Mutating a nanobody against a viral GroES

The surface this nanobody covers on GroES, a co-chaperonin from an uncultured virus, is a loop and the short strands on either side of it. The loop offers exposed backbone, a few greasy side chains and a cysteine, then leads into a run of acidic residues.

Target sequence: MQAINFYLIVEKIKSAPSVVGGLELTESQNKDVRYLKGKVVSVGSEVIGICEDDIVWYDKHAGNGIDIDNKLYKVIKNTDVVIVE

Starting nanobody: DVQLQASGGGSVQAGGSLRLSCVASQNISDFRSVGWYRQVPGSQRERVALIDGDIIRYAGSVEGRFTISRDNAKNSIYLQMNNLKPEDSAVYYCRARGPGLYWGQGTQVTVSS

Co-folded model of the target and the binder:
């Protein structure tokens, strides 16, 4: 699969669960976390400064999920990335 | 369909050098991304060096010691590996991405202390 234009395909990297009020929370339940860590799977031809297999942080509310071959990816734009590690 | 042939692996003592070569079966000069990955048994394949357009990325553990290059006239991708360490021992795979994603079969690098 190959992203086009300014799109990126990223695979979310799970973070460790956190504990709030004596309860263990998953990533999806931790509302204070805005940005998620992901691995870049594919980079559109117009994207500059981000490479395949880079580790990035992106806005969890940006873009849309896509399910390809029973694996969940996120399709985002280059402008949704805030950090390249 | 593009086939990649990696070569140049071998055994070397720590501190030594090797130069890996990868030759493509057809013209890859307009492929955006070319690189080298490595894998030790029991681990996932990891990026060692990547050329992606005008950007070059190295794994932190090899930066300053390894140099990736490409020669489009020869359809070749190179990895110059200097000051080799035992932890560099792995199977090294070249990779090219253009219309599709293509991998070489790999070449073994073994570094002894």
């Amino acid at each position: 699969m190959q992203a086009i234009n300014f799109y990126l395909i990223v695979e979310k990297i799970k973070s460790a669960p956190s504990v709030v009020g004596g309860l263990e929370l998953t990533e999806s339940q931790n509302k204070d976390v805005r940005y998620l860590k992901g691995k870049v799977v594919s980079v559109g031809s117009e994207v500059i400064g981000i490479c395949e297999d880079d580790i990035v942080w992106y806005d969890k509310h940006a873009g849309n999920g896509i399910d390809i071959d029973n694996k969940l990816y996120k399709v985002i734009k280059n402008t949704d990335v805030v950090i390249v590690e | 369909d593009v086939q990649l042939q990696a070569s140049g692996g071998g055994s070397v003592q720590a501190g030594g050098s090797l130069r890996l070569s990868c030759v493509a079966s057809q013209n890859i000069s307009d492929f955006r991304s070319v690189g080298w990955y490595r894998q030790v048994p029991g681990s996932q394949r990891e990026r060692v060096a990547l050329i992606d357009g005008d950007i070059i990325r190295y794994a932190g553990s090899v930066e300053g010691r390894f140099t990736i290059s490409r020669d489009n006239a020869k359809n070749s991708i190179y990895l110059q590996m200097n000051n080799l360490k035992p932890e560099d021992s792995a199977v090294y795979y070249c990779r090219a991405r253009g219309p599709g994603l293509y991998w070489g079969q790999g070449t073994q690098v073994t570094v002894s202390s």

Every structure here, and every gain, loss or tie, is a computational estimate rather than a measurement. Residues are numbered sequentially along each chain, not by an antibody scheme.

At the start, the binder's Arg47, Arg57, Arg95 and Arg97 form salt bridges with the target's acidic run of Glu52, Asp53 and Asp54. The binder's Tyr37 hydrogen bonds to Asp53, while its Arg32, Asp52 and Ile55 lie along the target's loop. All mutations are in the binder, and each mutant is built from the best design so far and compared with it.

Is the mutant with arginine 57 to valine and arginine 97 to tyrosine predicted to bind more tightly than the starting design?

Prediction: No, far more weakly. In CDR2, Arg57 normally hydrogen bonds to the target's Gly49 backbone, rests against Cys51 and pairs with Asp54. In CDR3, Arg97 pairs with the target's Glu52. The mutant has no reliable pose, so its contacts are unknown, but removing positive charges from an acidic patch is a plausible cause. We keep the starting design.

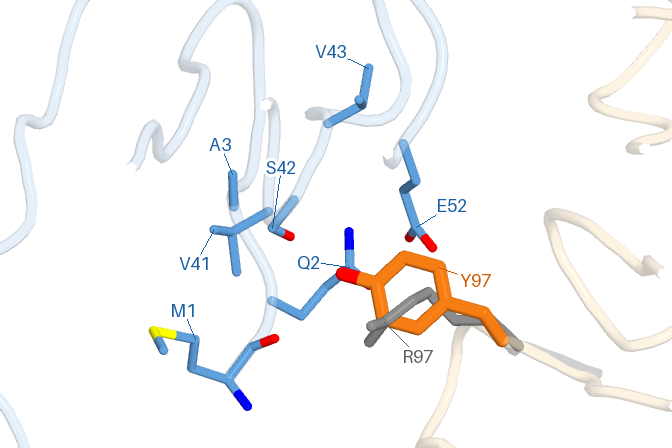
Arginine 97 to tyrosine, overlaid on the earlier pose near the target's Gln2, Val43 and Glu52, with the old side chain gray, the new one orange and target residues blue. In every panel, a dashed line is a polar contact in that particular model; the description keeps to bonds found in a majority of the models.

Up, down or flat: where does predicted binding go with aspartate 52 to leucine and arginine 57 to histidine?

Prediction: Sharply down. The binder's Asp52 sits against the target's Cys51, a neighbor that leucine might suit. But histidine is shorter than arginine and mostly uncharged, a poor substitute in the salt bridge to Asp54. The model cannot place this mutant with confidence, and we drop it.

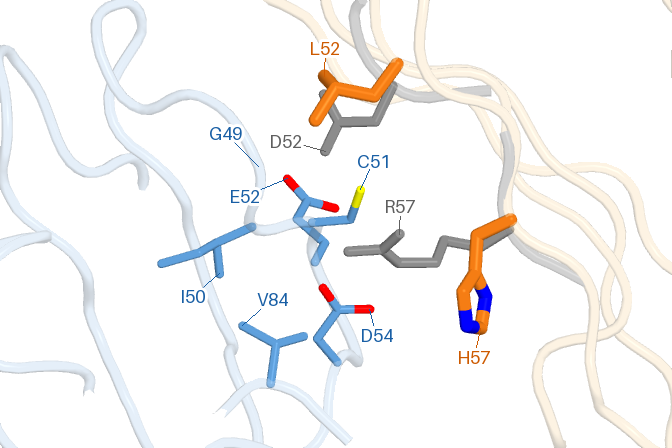
Leucine 52 and histidine 57, overlaid on the earlier pose beside the target's Gly49, Cys51 and Asp54.

Were the binder to carry aspartate 52 to valine and arginine 57 to isoleucine, how would it be expected to fare?

Prediction: Likely far worse. Again no trustworthy pose emerges. Both new side chains could offer Cys51 a greasy surface, but neither can hydrogen bond or carry a charge. The loss of Arg57 is becoming the common suspect, and the starting design stays.

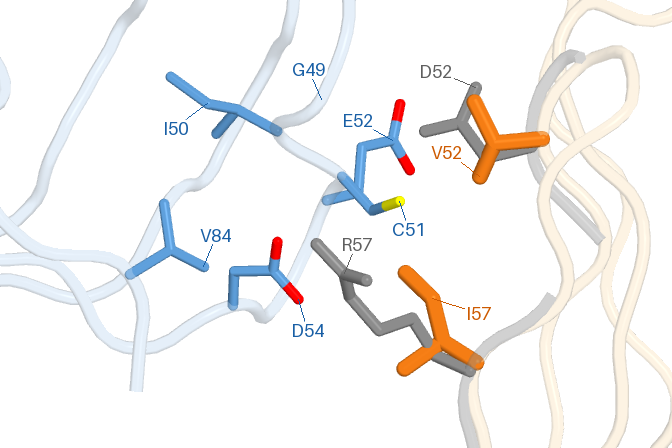
Valine 52 and isoleucine 57, overlaid on the earlier pose near the target's Cys51 and Asp54.

Do aspartate 52 to arginine and arginine 97 to asparagine together tend to improve or spoil predicted binding?

Prediction: They improve it. Where Asp52 met only the target's Cys51, Arg52 also reaches Val43 and hydrogen bonds to the backbone of Gly44, Val47 and Ile50. Arginine's long arm and hydrogen bond donors suit a loop with exposed carbonyls. Asn97 trades the salt bridge for hydrogen bonds to the target's Gln2 and Glu52.

Elsewhere, the binder's Ser33 gains a hydrogen bond to Glu52 and its Leu50 meets Cys51, while Arg32 lets go of Gly44 and Arg95 of Asp53. The credit belongs to the pair, and both mutations are carried forward.

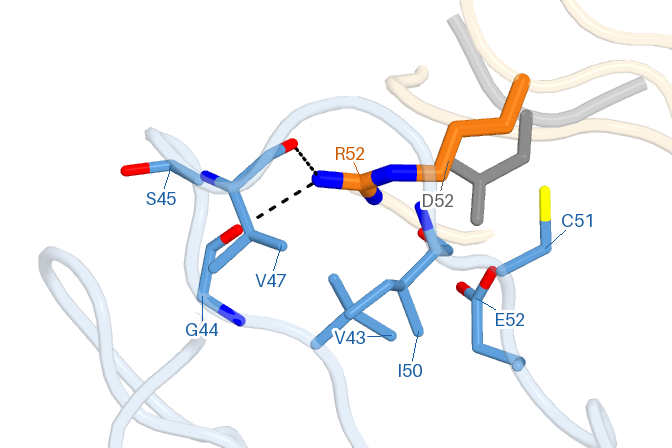
Aspartate 52 to arginine, with the target's Val43, Gly44, Val47, Ile50 and Cys51.

With arginine 52 to asparagine, is the binder predicted to hold the target more tightly or more loosely?

Prediction: More loosely. Asn52 keeps the contact with Cys51 and finds the backbone of the target's Glu52, but Val43 and the earlier backbone bonds are lost. The binder's Asn97 also releases Gln2. Asparagine seems too short to span the loop, so Arg52 stays.

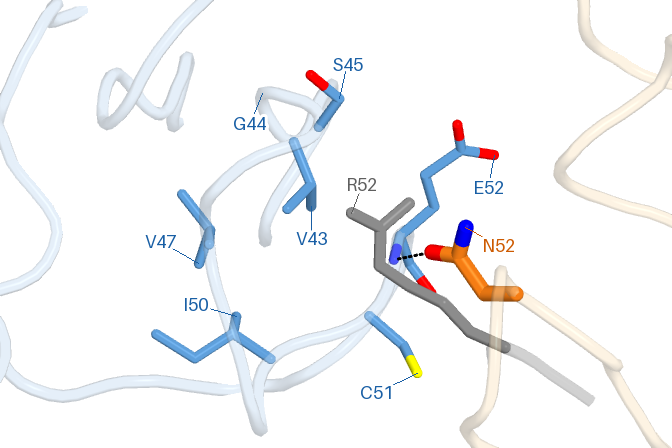
Arginine 52 to asparagine, with the target's Val43, Gly44, Cys51 and Glu52.

Do arginine 57 to tryptophan and glycine 98 to proline give tighter predicted binding?

Prediction: No, much weaker. Tryptophan has bulk but no charge for the target's Asp54. Proline stiffens CDR3 where the binder's Gly98 makes a backbone hydrogen bond to the target's Gln2. Either could hurt, and without a dependable pose we cannot separate them. Neither is kept.

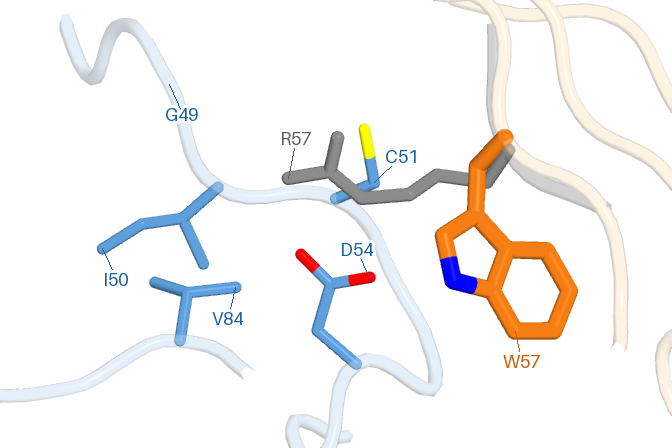
Arginine 57 to tryptophan, overlaid on the earlier pose near the target's Gly49, Cys51 and Asp54.

Is predicted binding up, down or flat with isoleucine 55 to valine and arginine 57 to leucine?

Prediction: Far down. Valine trims the side chain that lies against the target's Gly49 and Cys51, and leucine cannot reproduce the polar bonds of Arg57. The mutant's placement is uncertain, so these are inferences from the old contacts. We set it aside.

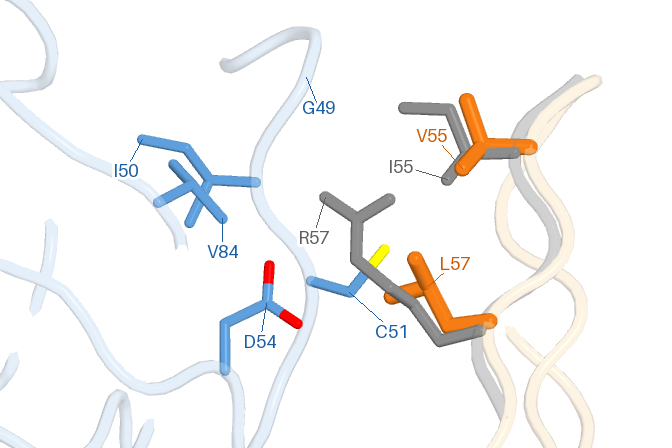
Valine 55 and leucine 57, overlaid on the earlier pose near the target's Gly49, Cys51 and Asp54.

How would a binder carrying glycine 98 to threonine be expected to fare?

Prediction: Likely on par with the best design so far. Thr98 makes no lasting contact, but the backbone of neighboring Pro99 takes over the hydrogen bond to the target's Gln2. That handover may explain the tie, and the mutation is not adopted here.

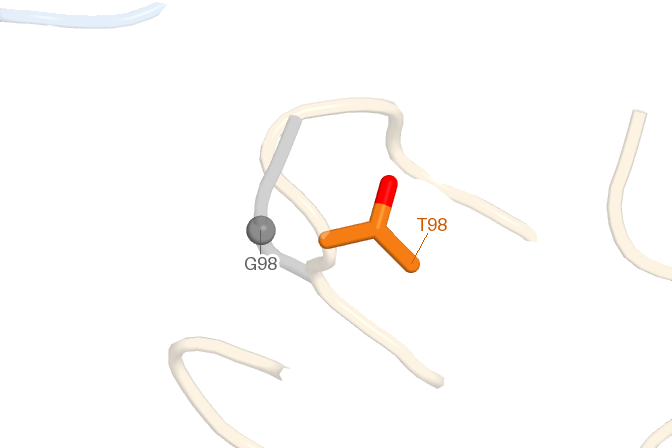
Glycine 98 to threonine, with no target residue near enough to be drawn.

Do isoleucine 55 to leucine and asparagine 97 to valine improve or spoil predicted binding?

Prediction: They seem to do neither. Leu55 covers the target's Gly49 and Cys51 as isoleucine does. Val97 only grazes Gln2 and Glu52, but the binder's Pro99 bonds to Gln2 through its backbone, and Arg95 switches its salt bridge from Glu52 to Asp53. The hydrogen bonds of Asn97 look replaceable. The best design so far is unchanged.

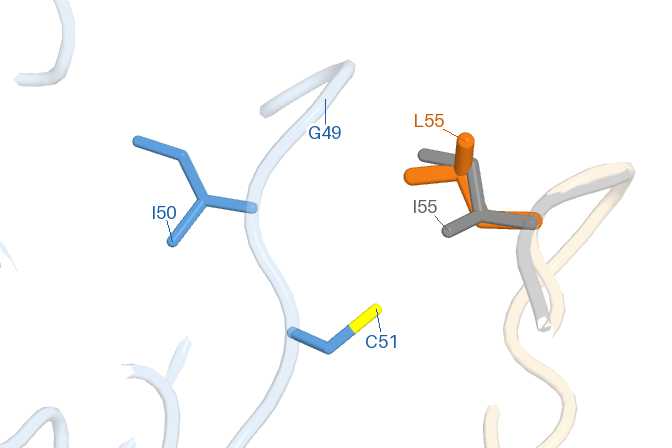
Isoleucine 55 to leucine, beside the target's Gly49, Ile50 and Cys51.

Does isoleucine 55 to tyrosine make predicted binding tighter or looser?

Prediction: Tighter. The contact at position 55 moves from the target's Gly49 and Cys51 to Ile48 and Gly49, and the binder's Arg95 settles against Glu52. A flat ring can lie close over a glycine while reaching the greasy isoleucine next door, which may be the advantage. Tyr55 is carried forward.

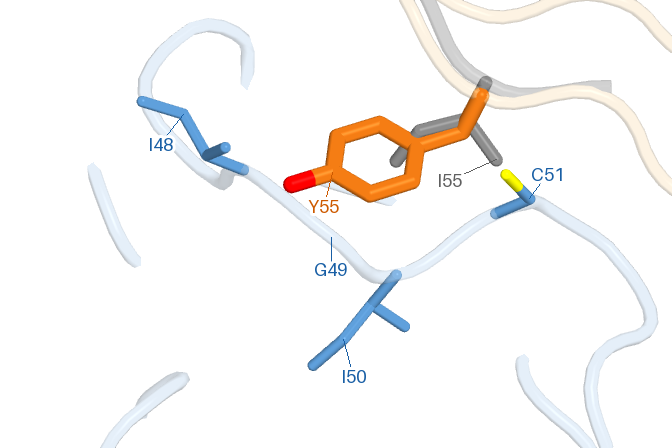
Isoleucine 55 to tyrosine, with the target's Ile48, Gly49 and Cys51.

Is the mutant with glycine 98 to threonine and leucine 101 to aspartate predicted to bind more tightly?

Prediction: Yes, more tightly. Gly98 only brushes the target's Gln2, and Thr98 has no consistent contact, nor does either residue at 101. The changes appear elsewhere: the binder's Arg52 gains a hydrogen bond to the Val43 backbone, Pro99 leans on Gln2, and Arg95 pairs with Asp53 instead of Glu52.

The effect may be indirect, through the shape of CDR3. Thr98 alone was neutral, but in a design without Tyr55, so Asp101 cannot safely take the credit. We keep both.

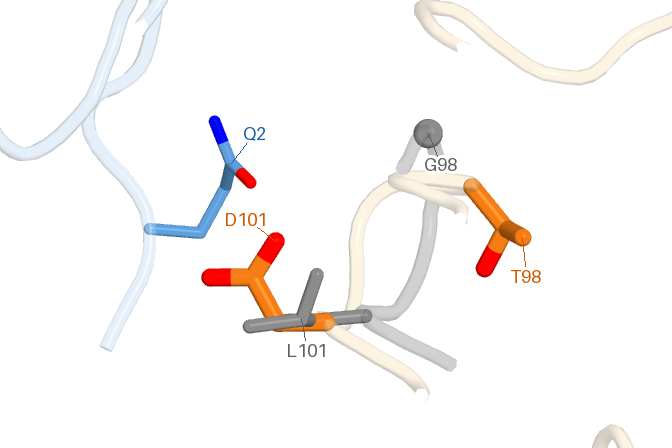
Glycine 98 to threonine and leucine 101 to aspartate, with the target's Gln2.

Up, down or flat: what does arginine 52 to glutamine do to predicted binding?

Prediction: Steeply down. By now Arg52 bonds to the target's Val43 and Gly44 backbone, touches Val43 and Cys51, and forms a salt bridge with Glu52. Gln52 keeps Cys51 and bonds to the backbone of Ile50 and Glu52, but lacks the reach and the charge. The binder's Leu50 shifts from Cys51 to Glu52, Arg95 leaves Glu52, and Tyr55 adds contacts, evidently without making up the loss. Arg52 stays.

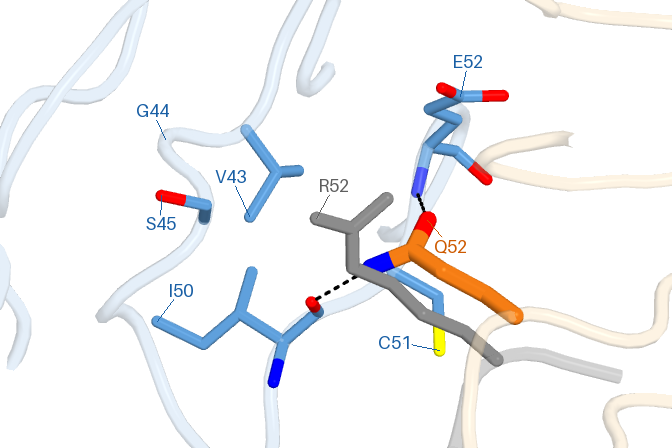
Arginine 52 to glutamine, with the target's Val43, Gly44, Ile50, Cys51 and Glu52.

Were the binder to carry arginine 95 to asparagine, what would we expect?

Prediction: Likely much worse than the best design so far. Arg95 lies along the target's Glu52 and pairs with Asp53, whereas Asn95 holds on to nothing. Although this arginine changes partners between designs, a long, positive side chain here appears important, and we retain it.

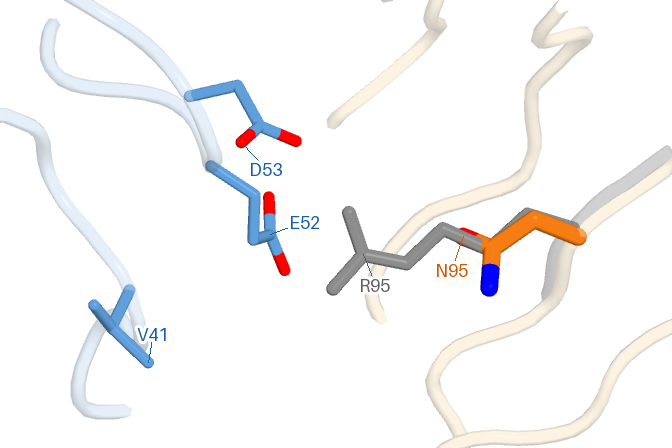
Arginine 95 to asparagine, near the target's Val41, Glu52 and Asp53.

Do tyrosine 55 to threonine and arginine 57 to asparagine tend to improve or spoil predicted binding?

Prediction: They spoil it badly. The model finds no convincing pose. Threonine removes the ring over the target's Ile48 and Gly49, and asparagine, though polar, cannot form a salt bridge with Asp54. Both are discarded.

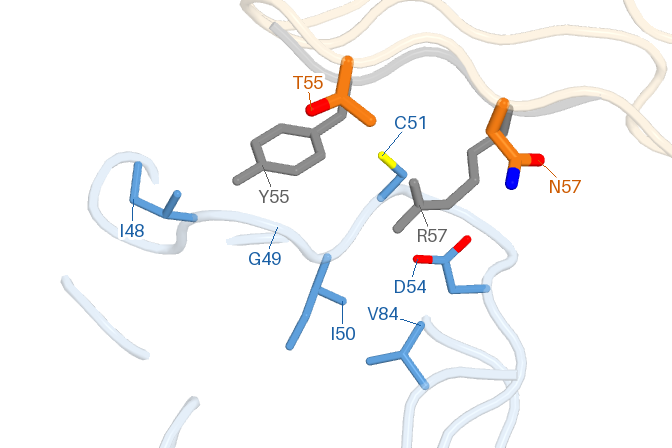
Threonine 55 and asparagine 57, overlaid on the earlier pose near the target's Ile48, Gly49 and Asp54.

Is binding predicted to be tighter or looser with leucine 50 to arginine?

Prediction: Far looser. The binder's Leu50 gives the target's Cys51 a nonpolar neighbor, and with Arg50 the complex is no longer reliably placed. A long, charged side chain may crowd a spot already surrounded by the binder's other arginines. Leucine stays.

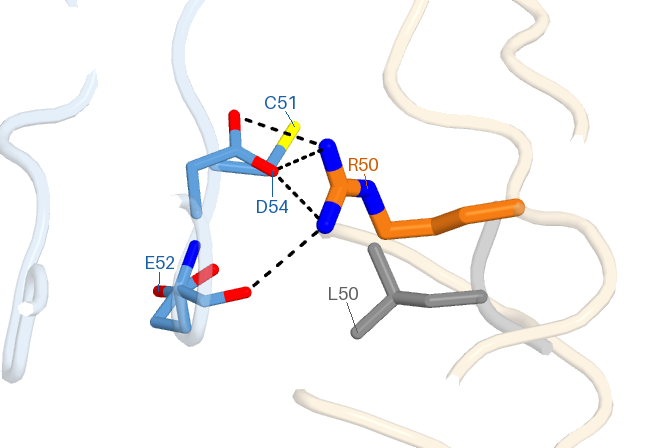
Leucine 50 to arginine, overlaid on the earlier pose near the target's Cys51, Glu52 and Asp54.

Do arginine 52 to histidine and tyrosine 55 to leucine tighten predicted binding?

Prediction: No, it is much weaker. His52 still touches the target's Val43 and Cys51 and hydrogen bonds to Glu52, but the salt bridge and backbone bonds go, even as the binder's Arg32 picks up the Val43 backbone. Leu55 meets Gly49 and Ile50 and misses Ile48. Both changes could contribute, and neither is kept.

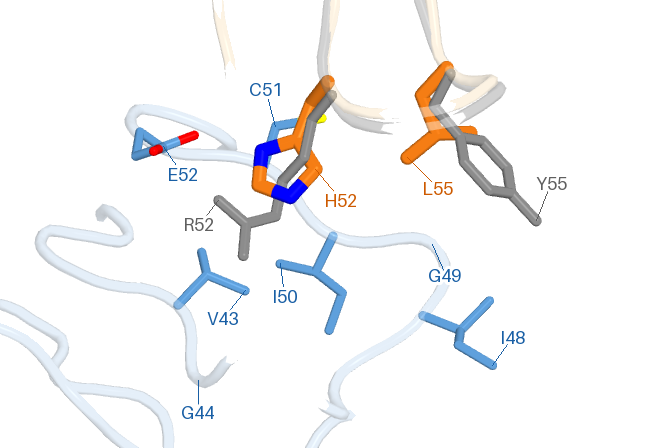
Arginine 52 to histidine and tyrosine 55 to leucine, with the target's Val43, Ile48, Gly49, Cys51 and Glu52.

Does serine 33 to glycine send predicted binding up, down or leave it flat?

Prediction: Far down. In CDR1, Ser33 hydrogen bonds to the target's Glu52, and Gly33 makes no stable contact. The lost hydroxyl is the obvious explanation, although glycine may also loosen the binder's backbone. Serine stays.

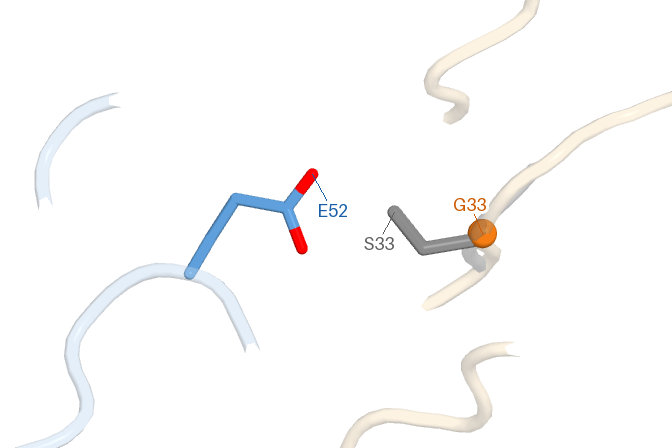
Serine 33 to glycine, beside the target's Glu52.

The best design overall carries aspartate 52 to arginine, isoleucine 55 to tyrosine, arginine 97 to asparagine, glycine 98 to threonine and leucine 101 to aspartate. It is predicted to bind far better than the starting nanobody, with a confidently modelled interface.

Final nanobody: DVQLQASGGGSVQAGGSLRLSCVASQNISDFRSVGWYRQVPGSQRERVALIRGDYIRYAGSVEGRFTISRDNAKNSIYLQMNNLKPEDSAVYYCRANTPGDYWGQGTQVTVSS

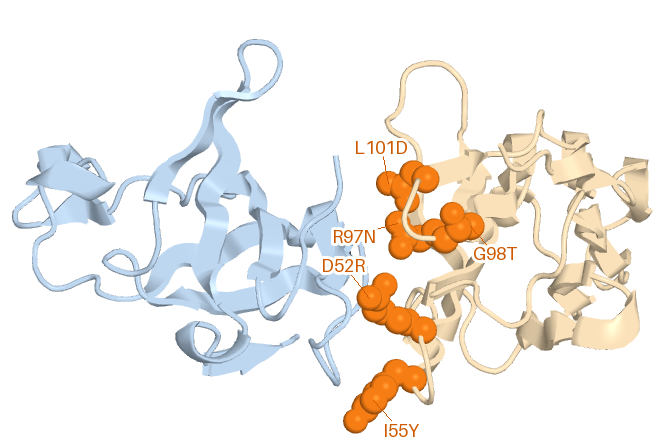
The whole final complex, with the target pale blue, the binder pale orange and the side chains that differ from the start as orange spheres.

So what does this target want? The predictions favor well-placed arginines facing its acidic run. The binder's Arg52 joins the loop backbone to the target's Glu52, Arg95 pairs with Asp53, and Arg57 links Gly49 to Asp54. Every mutant lacking Arg57 fares far worse, although each also carries a second mutation. The framework's Tyr37 and Arg47 hold the same acidic run but are never varied.

Around these, the predictions favor a small hydrogen bond donor at 33, leucine against the target's Cys51 at 50, and an aromatic ring over Ile48 and Gly49 at 55. Positions 97 and 98 look more forgiving. They argue against shorter, neutral side chains at 52, 57 and 95, glycine at 33, and adding positive charge indiscriminately, as arginine at 50 shows.